Swaps in an antibody Fv against the head-to-tail stopper

Target, the head-to-tail stopper: MVGPKFALLYTVTKIRPGTTVINDHGDETTTEEVTEEVAAAGWAEPSDVDKSAFTAPAHYEYALDLFADAGHIVVGDHVEVDGTRYKAIGRSNFDHGPFGWAPGLDVIKLGRSIG

Starting Fv: VH: EVQLVQSGAEVKKPGASVKVSCKASGYVSNYDFVYWVRQAPGQGLEWIGEILPVISVTNFNEKFKSRATLTVDTSTSTAYLELSSLRSEDTAVYYCARMGYDDYWGQGTLVTVSS VL: DIQMTQSPSSLSASVGDRVTITCKASQNIDSYLAWFQQKPGKAPKGLIRSASTLESGVPSRFSGSGSGTDFTLTISSLQPEDFATYYCQQLYSDSYTFGQGTKVEIK

Predicted structure:
């Protein structure tokens, strides 16, 4: 069993949107957003080269790389890091890196909304 | 192309410390790790530890954890291995490598520990 | 710690021969295994990652296979520049243990 090899000293908050359900009165309602804490090794601004190699979705700017515990965050999730909310707009798993290194981390590309 | 240039050979007495530098030239990525191994004369390879420079997280072979320190100066793209409380069995060639999209190795630094 | 045992410790072969080197882990390491080549006086060079994936720039005569505990590096047609020592390394546990090495000598 392979666990994370770096210290995961930080926590970020993953936010899942509410789902639409039918309540006891037959009305369509939206459930409350669910939050989940996800362990992380850290985060940093992406390099200029990484920014140029990645095409961000419309209305988002690629703003942050998050080094998170693998398997917890997928593209489309909202993630709060240090008080700022982002959207996961890309995901790379180190386990398929060029050297075969497998640290149990995902690199989550985080986008900031732009107008 | 990335090239790694390590500091020159060192001769140390038992009980001293040594600090080996590993300077990268060219393009640097947030995904690069700096990997340290050593090779005693006539012997095989031994992994010491690794550091992710952008967020300064480390992982060590337990054998070295109490004596080894890995640091990075991101402004100069230079990684450092410091090994304290040296003994004669620490005599070896010390290699750094950057591991990311491709691997790049330094030329090695001979550290000789003798009284 | 996970021990990595290579076989053979050394071998001699002729140019053009098919060479097979094995690496056995003391416990299941899935596919978290790398192969390295080291020529005398030089730094190691990565050949294979994740048991079977060839590193960039490595000639296609090199291949890796296996999972679990038994792994193989194959050189399909040995060339004079393949004279070197070959190491496997497990990347499953914190110690990242190397095998003891296999020296390949060209006849």
């Amino acid at each position: 069993m392979v666990g994370p090899k770096f210290a995961l000293l930080y926590t970020v908050t993953k936010i899942r949107p509410g789902t639409t359900v039918i309540n006891d009165h037959g009305d369509e309602t939206t459930t409350e957003e669910v939050t989940e804490e996800v362990a992380a090794a850290g985060w940093a601004e992406p390099s200029d080269v990484d920014k140029s190699a990645f095409t961000a979705p419309a209305h988002y700017e690629y703003a942050l790389d998050l080094f998170a515990d693998a398997g917890h965050i997928v593209v489309g999730d909202h993630v709060e890091v240090d008080g700022t909310r982002y959207k996961a707009i890309g995901r790379s798993n180190f386990d398929h890196g060029p050297f075969g290194w497998a640290p149990g981390l995902d690199v989550i590309k985080l986008g900031r909304s732009i107008g | 192309e990335v090239q790694l240039v390590q500091s020159g050979a060192e001769v140390k007495k038992p009980g001293a410390s040594v600090k080996v530098s590993c300077k990268a030239s060219g393009y640097v990525s947030n995904y690069d790790f700096v990997y340290w191994v050593r090779q005693a004369p006539g012997q095989g390879l031994e992994w010491i530890g690794e550091i992710l420079p952008v967020i300064s997280v480390t992982n060590f072979n337990e054998k070295f954890k109490s004596r080894a320190t890995l640091t990075v100066d991101t402004s100069t793209s230079t990684a450092y291995l410091e090994l304290s409380s040296l003994r004669s069995e620490d005599t070896a060639v010390y290699y750094c490598a950057r591991m990311g999209y491709d691997d790049y190795w330094g030329q090695g630094t001979l550290v000789t520990v003798s009284s | 710690d996970i021990q990595m045992t290579q076989s053979p410790s050394s071998l001699s072969a002729s140019v053009g021969d098919r060479v097979t080197i094995t690496c056995k882990a003391s416990q299941n390491i899935d596919s978290y295994l790398a192969w390295f080549q080291q020529k005398p006086g030089k730094a190691p060079k990565g050949l294979i990652r994740s048991a079977s994936t060839l590193e960039s720039g490595v000639p296609s005569r090199f291949s890796g296979s296996g999972s679990g505990t038994d792994f193989t590096l194959t050189i399909s047609s040995l060339q004079p520049e393949d004279f070197a020592t070959y190491y496997c390394q497990q990347l499953y546990s914190d110690s990242y243990t190397f095998g003891q090495g296999t020296k390949v000598e060209i006849k």

Every structure and binding change here is a computed prediction, not an experimental observation. Heavy (H:) and light (L:) chain residues are numbered sequentially along each chain, and unprefixed residues are the target's.

Round 1. With H:Y31->F and H:I55->T, the design ranks far lower than the start. H:Y31 in CDR-H1 rests against F94 and V107 and hydrogen-bonds to K109, while H:I55 in CDR-H2 covers A41, G42, W43 and F67. The variant cannot be placed reliably. Losing the tyrosine hydroxyl or putting a small polar residue on a hydrophobic patch could each be responsible.

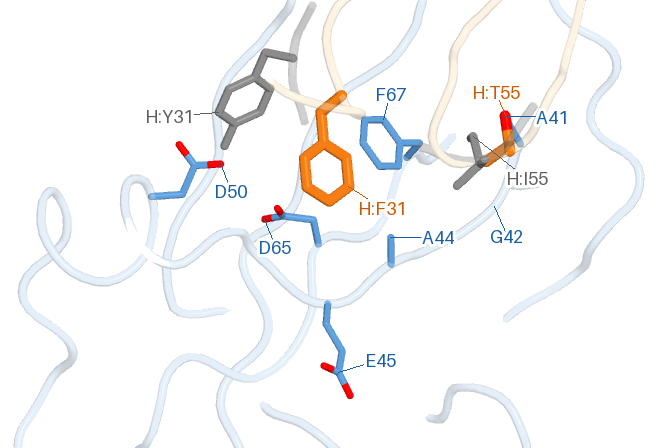
H:Y31->F and H:I55->T laid onto the earlier pose near G42, D50, D65 and F67, with old side chains gray, new ones orange and target residues blue. These views use one predicted model apiece and draw its polar contacts as dashes; the text follows the consensus of the predictions, so the two can differ.

Round 2. H:Y31->D, H:I55->M and L:S50->Y together make binding far less likely, by the model. The same heavy-chain contacts are at stake, and a large ring replaces a CDR-L2 serine that only grazes G100. No dependable pose emerges, so the cause is unclear, though aspartate is a poor chemical substitute for a ring lying against F94 and V107.

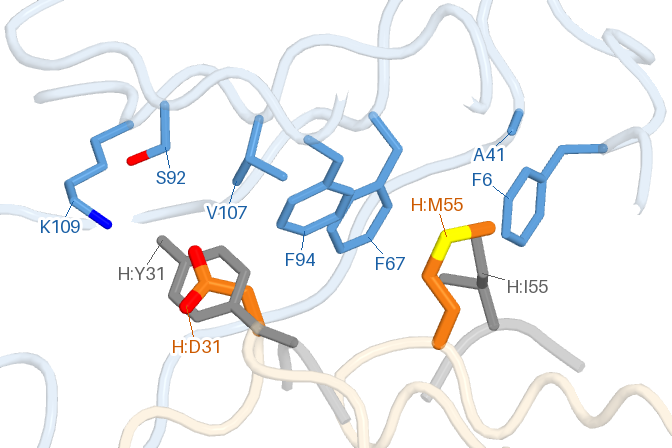
H:Y31->D and H:I55->M with F6, F67, F94, V107 and K109.

Round 3. The pair H:E50->K and L:Y96->D ranks lower. Both original residues touch W101 and hydrogen-bond to it, and H:E50 also meets F6. The model settles on no convincing arrangement for the variant. Reversing one charge and introducing another beside the tryptophan plausibly disrupts its surroundings.

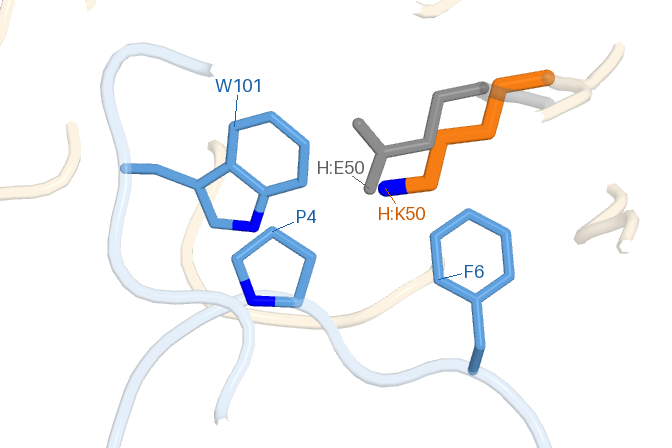
H:E50->K with P4, F6 and W101.

Round 4. H:Y31->K with H:V57->P ranks about level with the start, which stays the best design so far. The lysine trades the tyrosine's contacts for salt bridges to D50 and D65, but lies near the like charge of K109. Proline keeps the valine's contact with F6. Around W101, L:Y32 and L:L91 gain contact, H:F33 loses it, and the hydrogen bond from L:Y96 disappears. Gains and losses may simply cancel.

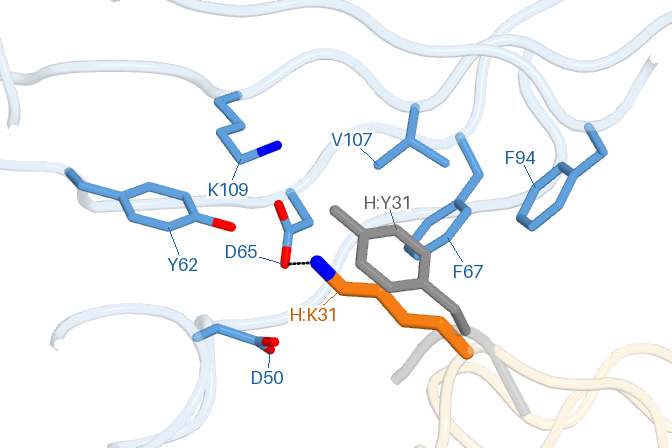
H:Y31->K with D50, D65, F94, V107 and K109.

Round 5. After H:D103->E and L:R49->N, the ranking is essentially unchanged, and neither swap is kept. Both positions still touch F99, although the shorter asparagine no longer reaches P98. Elsewhere H:N30 gains a hydrogen bond to D50 and H:E50 slips off W101. These two positions seem to tolerate some change in length.

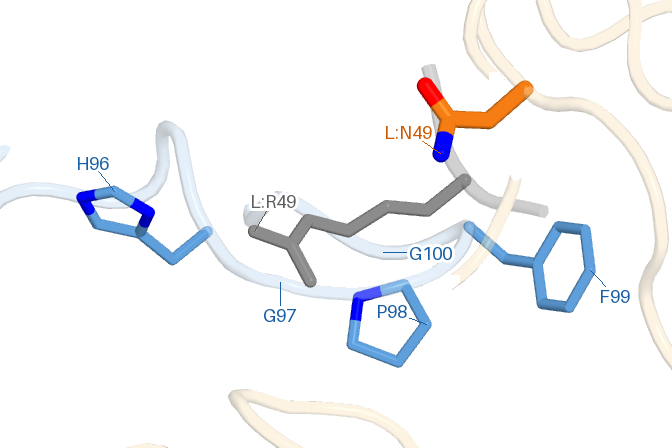
L:R49->N beside the target loop from H96 to G100.

Round 6. Combining H:Y31->K with H:G100->W ranks higher and gives a new best design so far. The lysine again pairs with D50 and D65, and now hydrogen-bonds to Y62. In CDR-H3, a glycine that scarcely reached P98 becomes a tryptophan lying against F94, one of the residues H:Y31 used to cover. The lysine brought no net gain in round 4, which points toward the tryptophan or the combination, though that round also carried a proline.

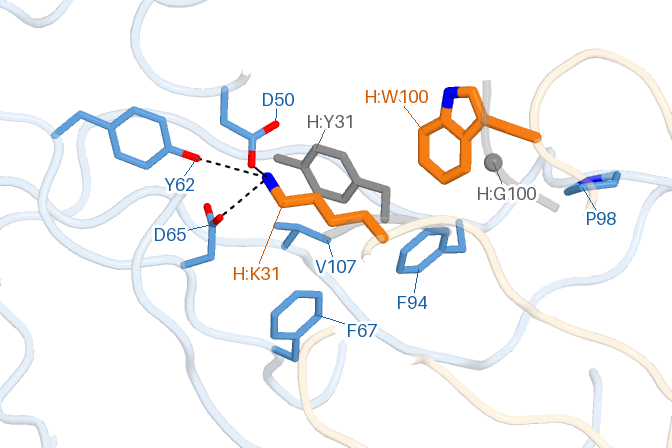
H:Y31->K and H:G100->W with D50, Y62, D65, F94 and P98.

Round 7. By the model, H:N30->E, L:S31->K and L:L91->G make binding more likely, and all three are carried forward. Neither new charged residue holds a consistent contact here. In CDR-L3, removing the leucine gives up its hold on F99, but L:Q89 now meets that ring, L:Y32 reaches W101, and L:R49 hydrogen-bonds to the H96 backbone. H:D103 and L:R49 leave F99. Glycine may make room for the target loop to resettle, although the swaps are not tested separately.

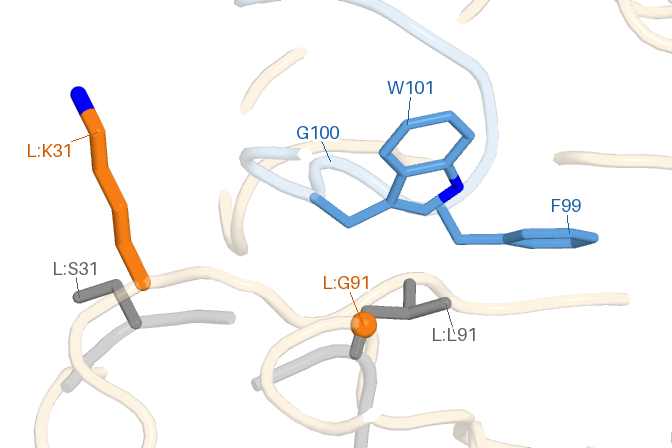
L:L91->G and L:S31->K with F99, G100 and W101.

Round 8. H:I55->L plus L:S50->A ranks higher, and this variant becomes the best design so far. Leucine keeps G42 and F67, lets go of A41 and W43, and picks up F6. Where the serine only brushed G100, the alanine forms a main-chain hydrogen bond with P98. H:K31 also settles against D65 and V107, and H:F33 moves from F94 to P4. These modest changes probably work through a closer overall fit, and either could be the source.

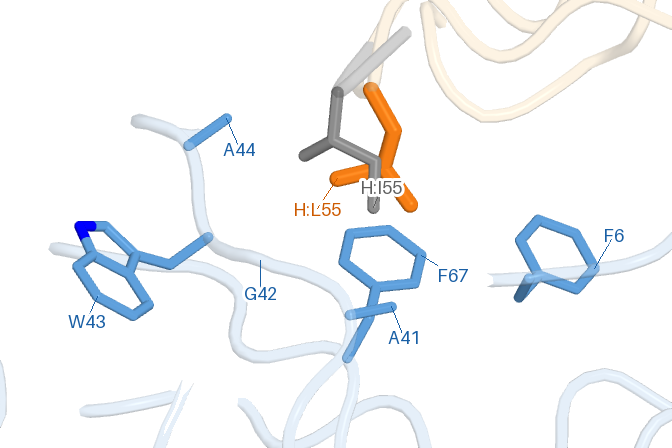
H:I55->L with F6, A41, G42, W43 and F67.

Round 9. The design ranks far lower with H:F33->L and L:Y32->N. The ring of L:Y32 in CDR-L1 spans V2, F99, G100 and W101, whereas asparagine only skims V2 and A102. The leucine keeps F6 but exchanges P4 for W101. The Fv sits differently, and H:K31, H:L55 and H:W100 each lose a contact. Removing two aromatic rings likely leaves too little surface to hold the earlier arrangement.

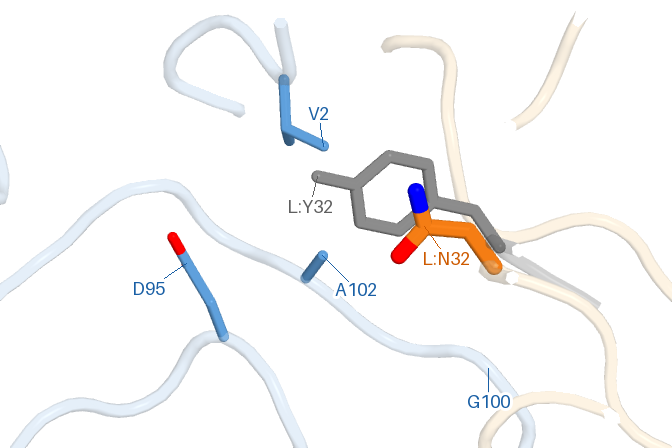
L:Y32->N near V2, G100 and A102, with the old binder laid onto the new pose.

Round 10. L:Q89->I and L:Y92->W leave the design less likely to bind, by the model. Isoleucine still touches F99, and tryptophan keeps V2 while adding a main-chain hydrogen bond to G3. Across the interface, however, H:K31 loses its close fit against D65 and V107, and H:F33 leaves P4 for F94 and W101. The local gain in CDR-L3 may come at the heavy chain's expense.

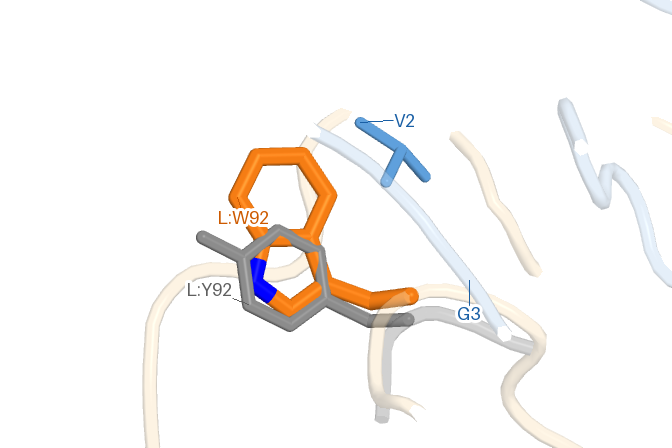
L:Y92->W with V2 and G3, the old binder laid onto the new pose.

Round 11. A lower rank follows H:V57->G and L:D94->S. The valine's contact with F6 goes, as does the salt bridge between L:D94 and K5, and neither replacement engages the target. Both losses fall on the same N-terminal stretch, and either could explain the drop. The proline in round 4, unlike glycine, still had carbon atoms to lay against F6.

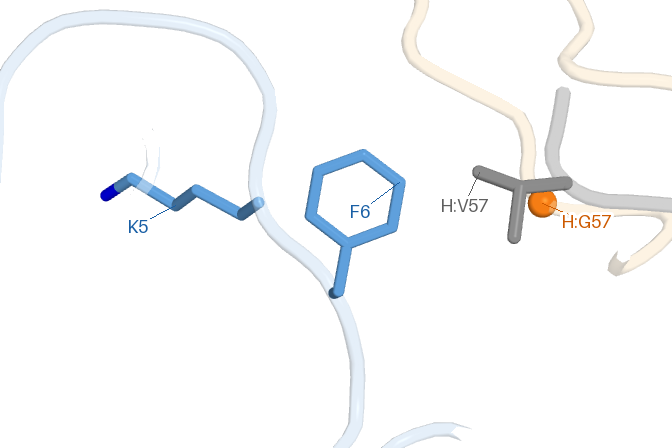
H:V57->G with K5 and F6.

Round 12. With H:W100->Y, H:Y101->P and L:A50->S, the model finds binding far less likely. By this stage H:W100 touches P4, F94, H96, G97 and W101 and makes a main-chain hydrogen bond to G97. Tyrosine retains only H96. The proline loses H:Y101's contact with H96, the serine loses the bond to P98, and the Fv moves on the target. The smaller ring probably matters, but proline could also distort CDR-H3.

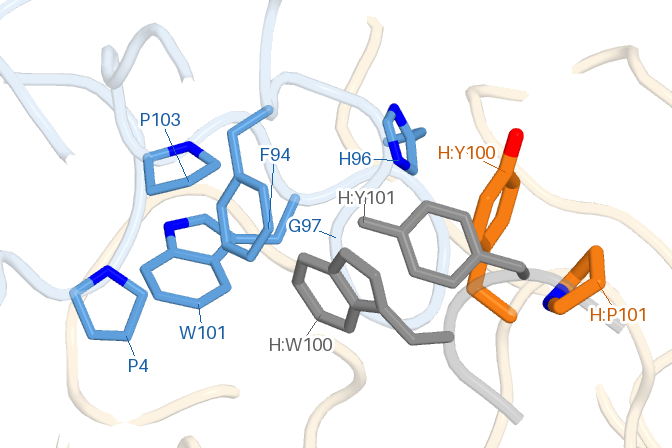
H:W100->Y and H:Y101->P with P4, F94, H96, G97 and W101.

Round 13. Two swaps to glycine, L:Y32->G and L:A50->G, rank lower. L:G50 preserves the main-chain bond to P98, which therefore does not need alanine's methyl group. L:G32 keeps only a faint touch on F99 in place of the tyrosine's broad coverage. The missing ring is the likelier cause, and a new hydrogen bond from H:Y27 to D50 does not make up the difference.

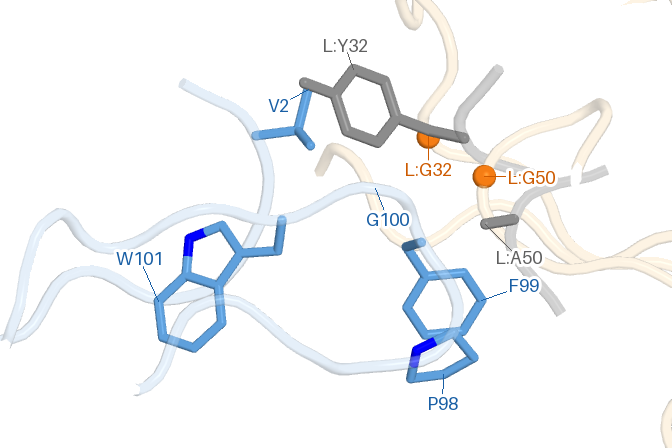
L:Y32->G and L:A50->G with V2, P98, F99, G100 and W101.

Round 14. H:S29->A with L:Y32->F also ranks below the best design so far. Each swap removes a hydroxyl. Phenylalanine keeps all of the tyrosine's partners, but alanine cannot make the serine's hydrogen bond to D50. H:W100 also loses its bond to G97, and H:Y101 leaves H96. The D50 bond is the most direct loss, though a role for the tyrosine hydroxyl cannot be excluded.

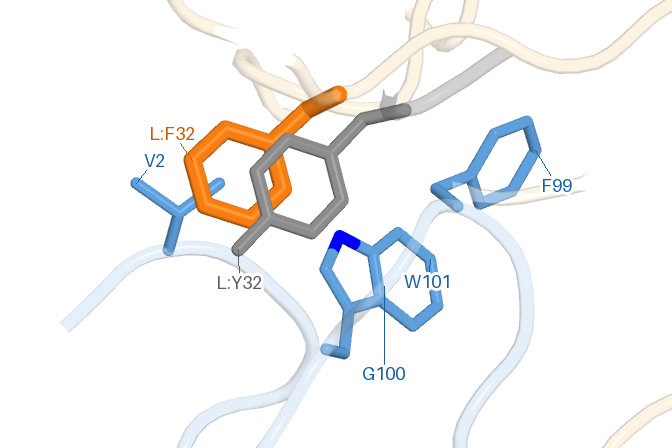
L:Y32->F with V2, F99, G100 and W101.

Round 15. The ranking falls far lower with H:Y101->I and L:Y96->P. Isoleucine does not take over the contact with H96, and proline only grazes K5 and W101, where L:Y96 lay against the tryptophan. The binder repositions, pulling H:K31 off V107 and H:F33 off P4. These tyrosines appear to brace the target loop, though proline may also reshape CDR-L3.

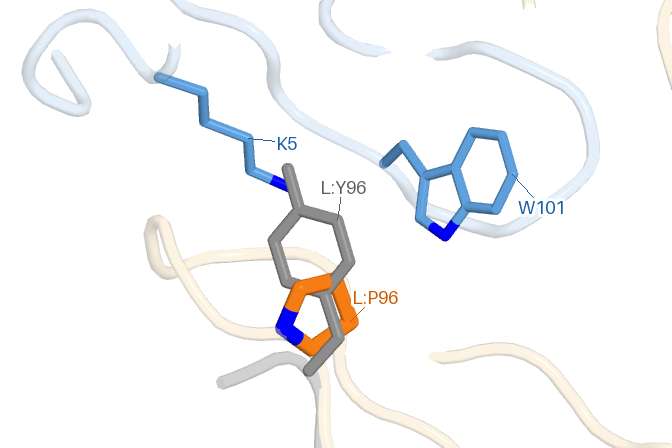
L:Y96->P with K5 and W101, the old binder laid onto the new pose.

Round 16. By the model, the design is less likely to bind after H:V28->M, H:K31->R and L:D94->N. Arginine keeps the salt bridges to D50 and D65, but loses V107 and comes near the positive K109. Neutral asparagine gives up the salt bridge to K5, as serine did in round 11. Methionine loses a marginal contact with V49. The missing acid and the bulkier base are both plausible causes.

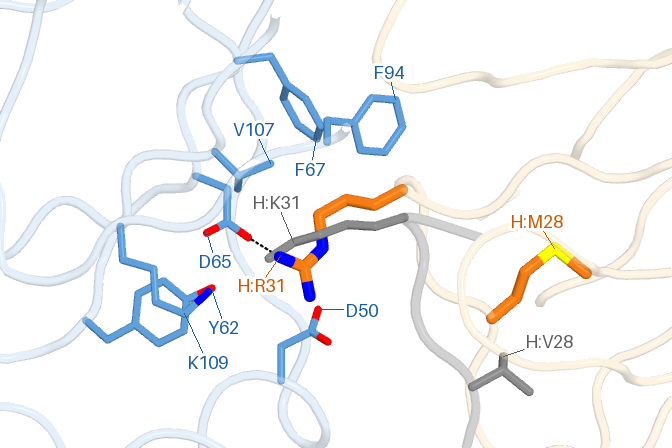
H:K31->R and H:V28->M with D50, D65, F67, V107 and K109.

Round 17. H:L55->A, L:L33->W and L:Y92->L rank far lower. Alanine is probably too short to span F6, G42 and F67 as the leucine does. Tryptophan adds bulk at a position that only brushes P98 and F99, and L:L92 lacks the ring that meets V2. The model offers no trustworthy complex, so these effects cannot be separated.

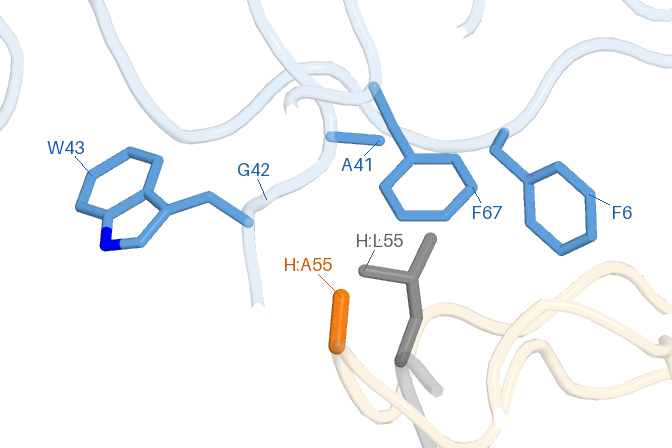
H:L55->A with F6, G42, W43 and F67.

The best design overall comes from round 8 and carries H:N30->E, H:Y31->K, H:I55->L, H:G100->W, L:S31->K, L:S50->A and L:L91->G. It ranks far higher than the start, and its predicted interface is moderately confident.

Final Fv: VH: EVQLVQSGAEVKKPGASVKVSCKASGYVSEKDFVYWVRQAPGQGLEWIGEILPVLSVTNFNEKFKSRATLTVDTSTSTAYLELSSLRSEDTAVYYCARMWYDDYWGQGTLVTVSS VL: DIQMTQSPSSLSASVGDRVTITCKASQNIDKYLAWFQQKPGKAPKGLIRAASTLESGVPSRFSGSGSGTDFTLTISSLQPEDFATYYCQQGYSDSYTFGQGTKVEIK

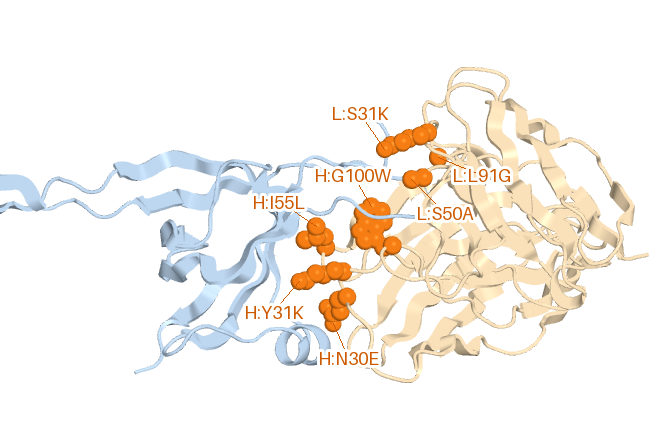
The whole final complex, with the target pale blue, the binder pale orange and side chains that differ from the start as orange spheres.

The predictions favor a binder that surrounds the target loop from F94 to W101 with aromatic rings. H:W100 lies across that loop and P4, H:Y101 meets H96, L:Y32 covers V2 and F99 through W101, and L:Y96 supports W101. Small residues suit the positions between them: L:A50 bonds to P98 through its main chain, and L:G91 does the same with W101 in the final model.

On the neighboring hydrophobic surface, the model favors H:F33 against P4 and F6, and medium aliphatic side chains at H:52, H:54, H:55 and H:57 over F6 and F67. The preferred polar partners are lysine at H:31 for D50 and D65, serine at H:29 for D50, and an acid at L:94 for K5.

The predictions argue against shrinking the aromatic residues or H:55, removing that acid, putting proline at H:101 or L:96, and crowding positive charge toward K109. Every swap is tested in combination, so these preferences are inferences, firmest where several rounds agree.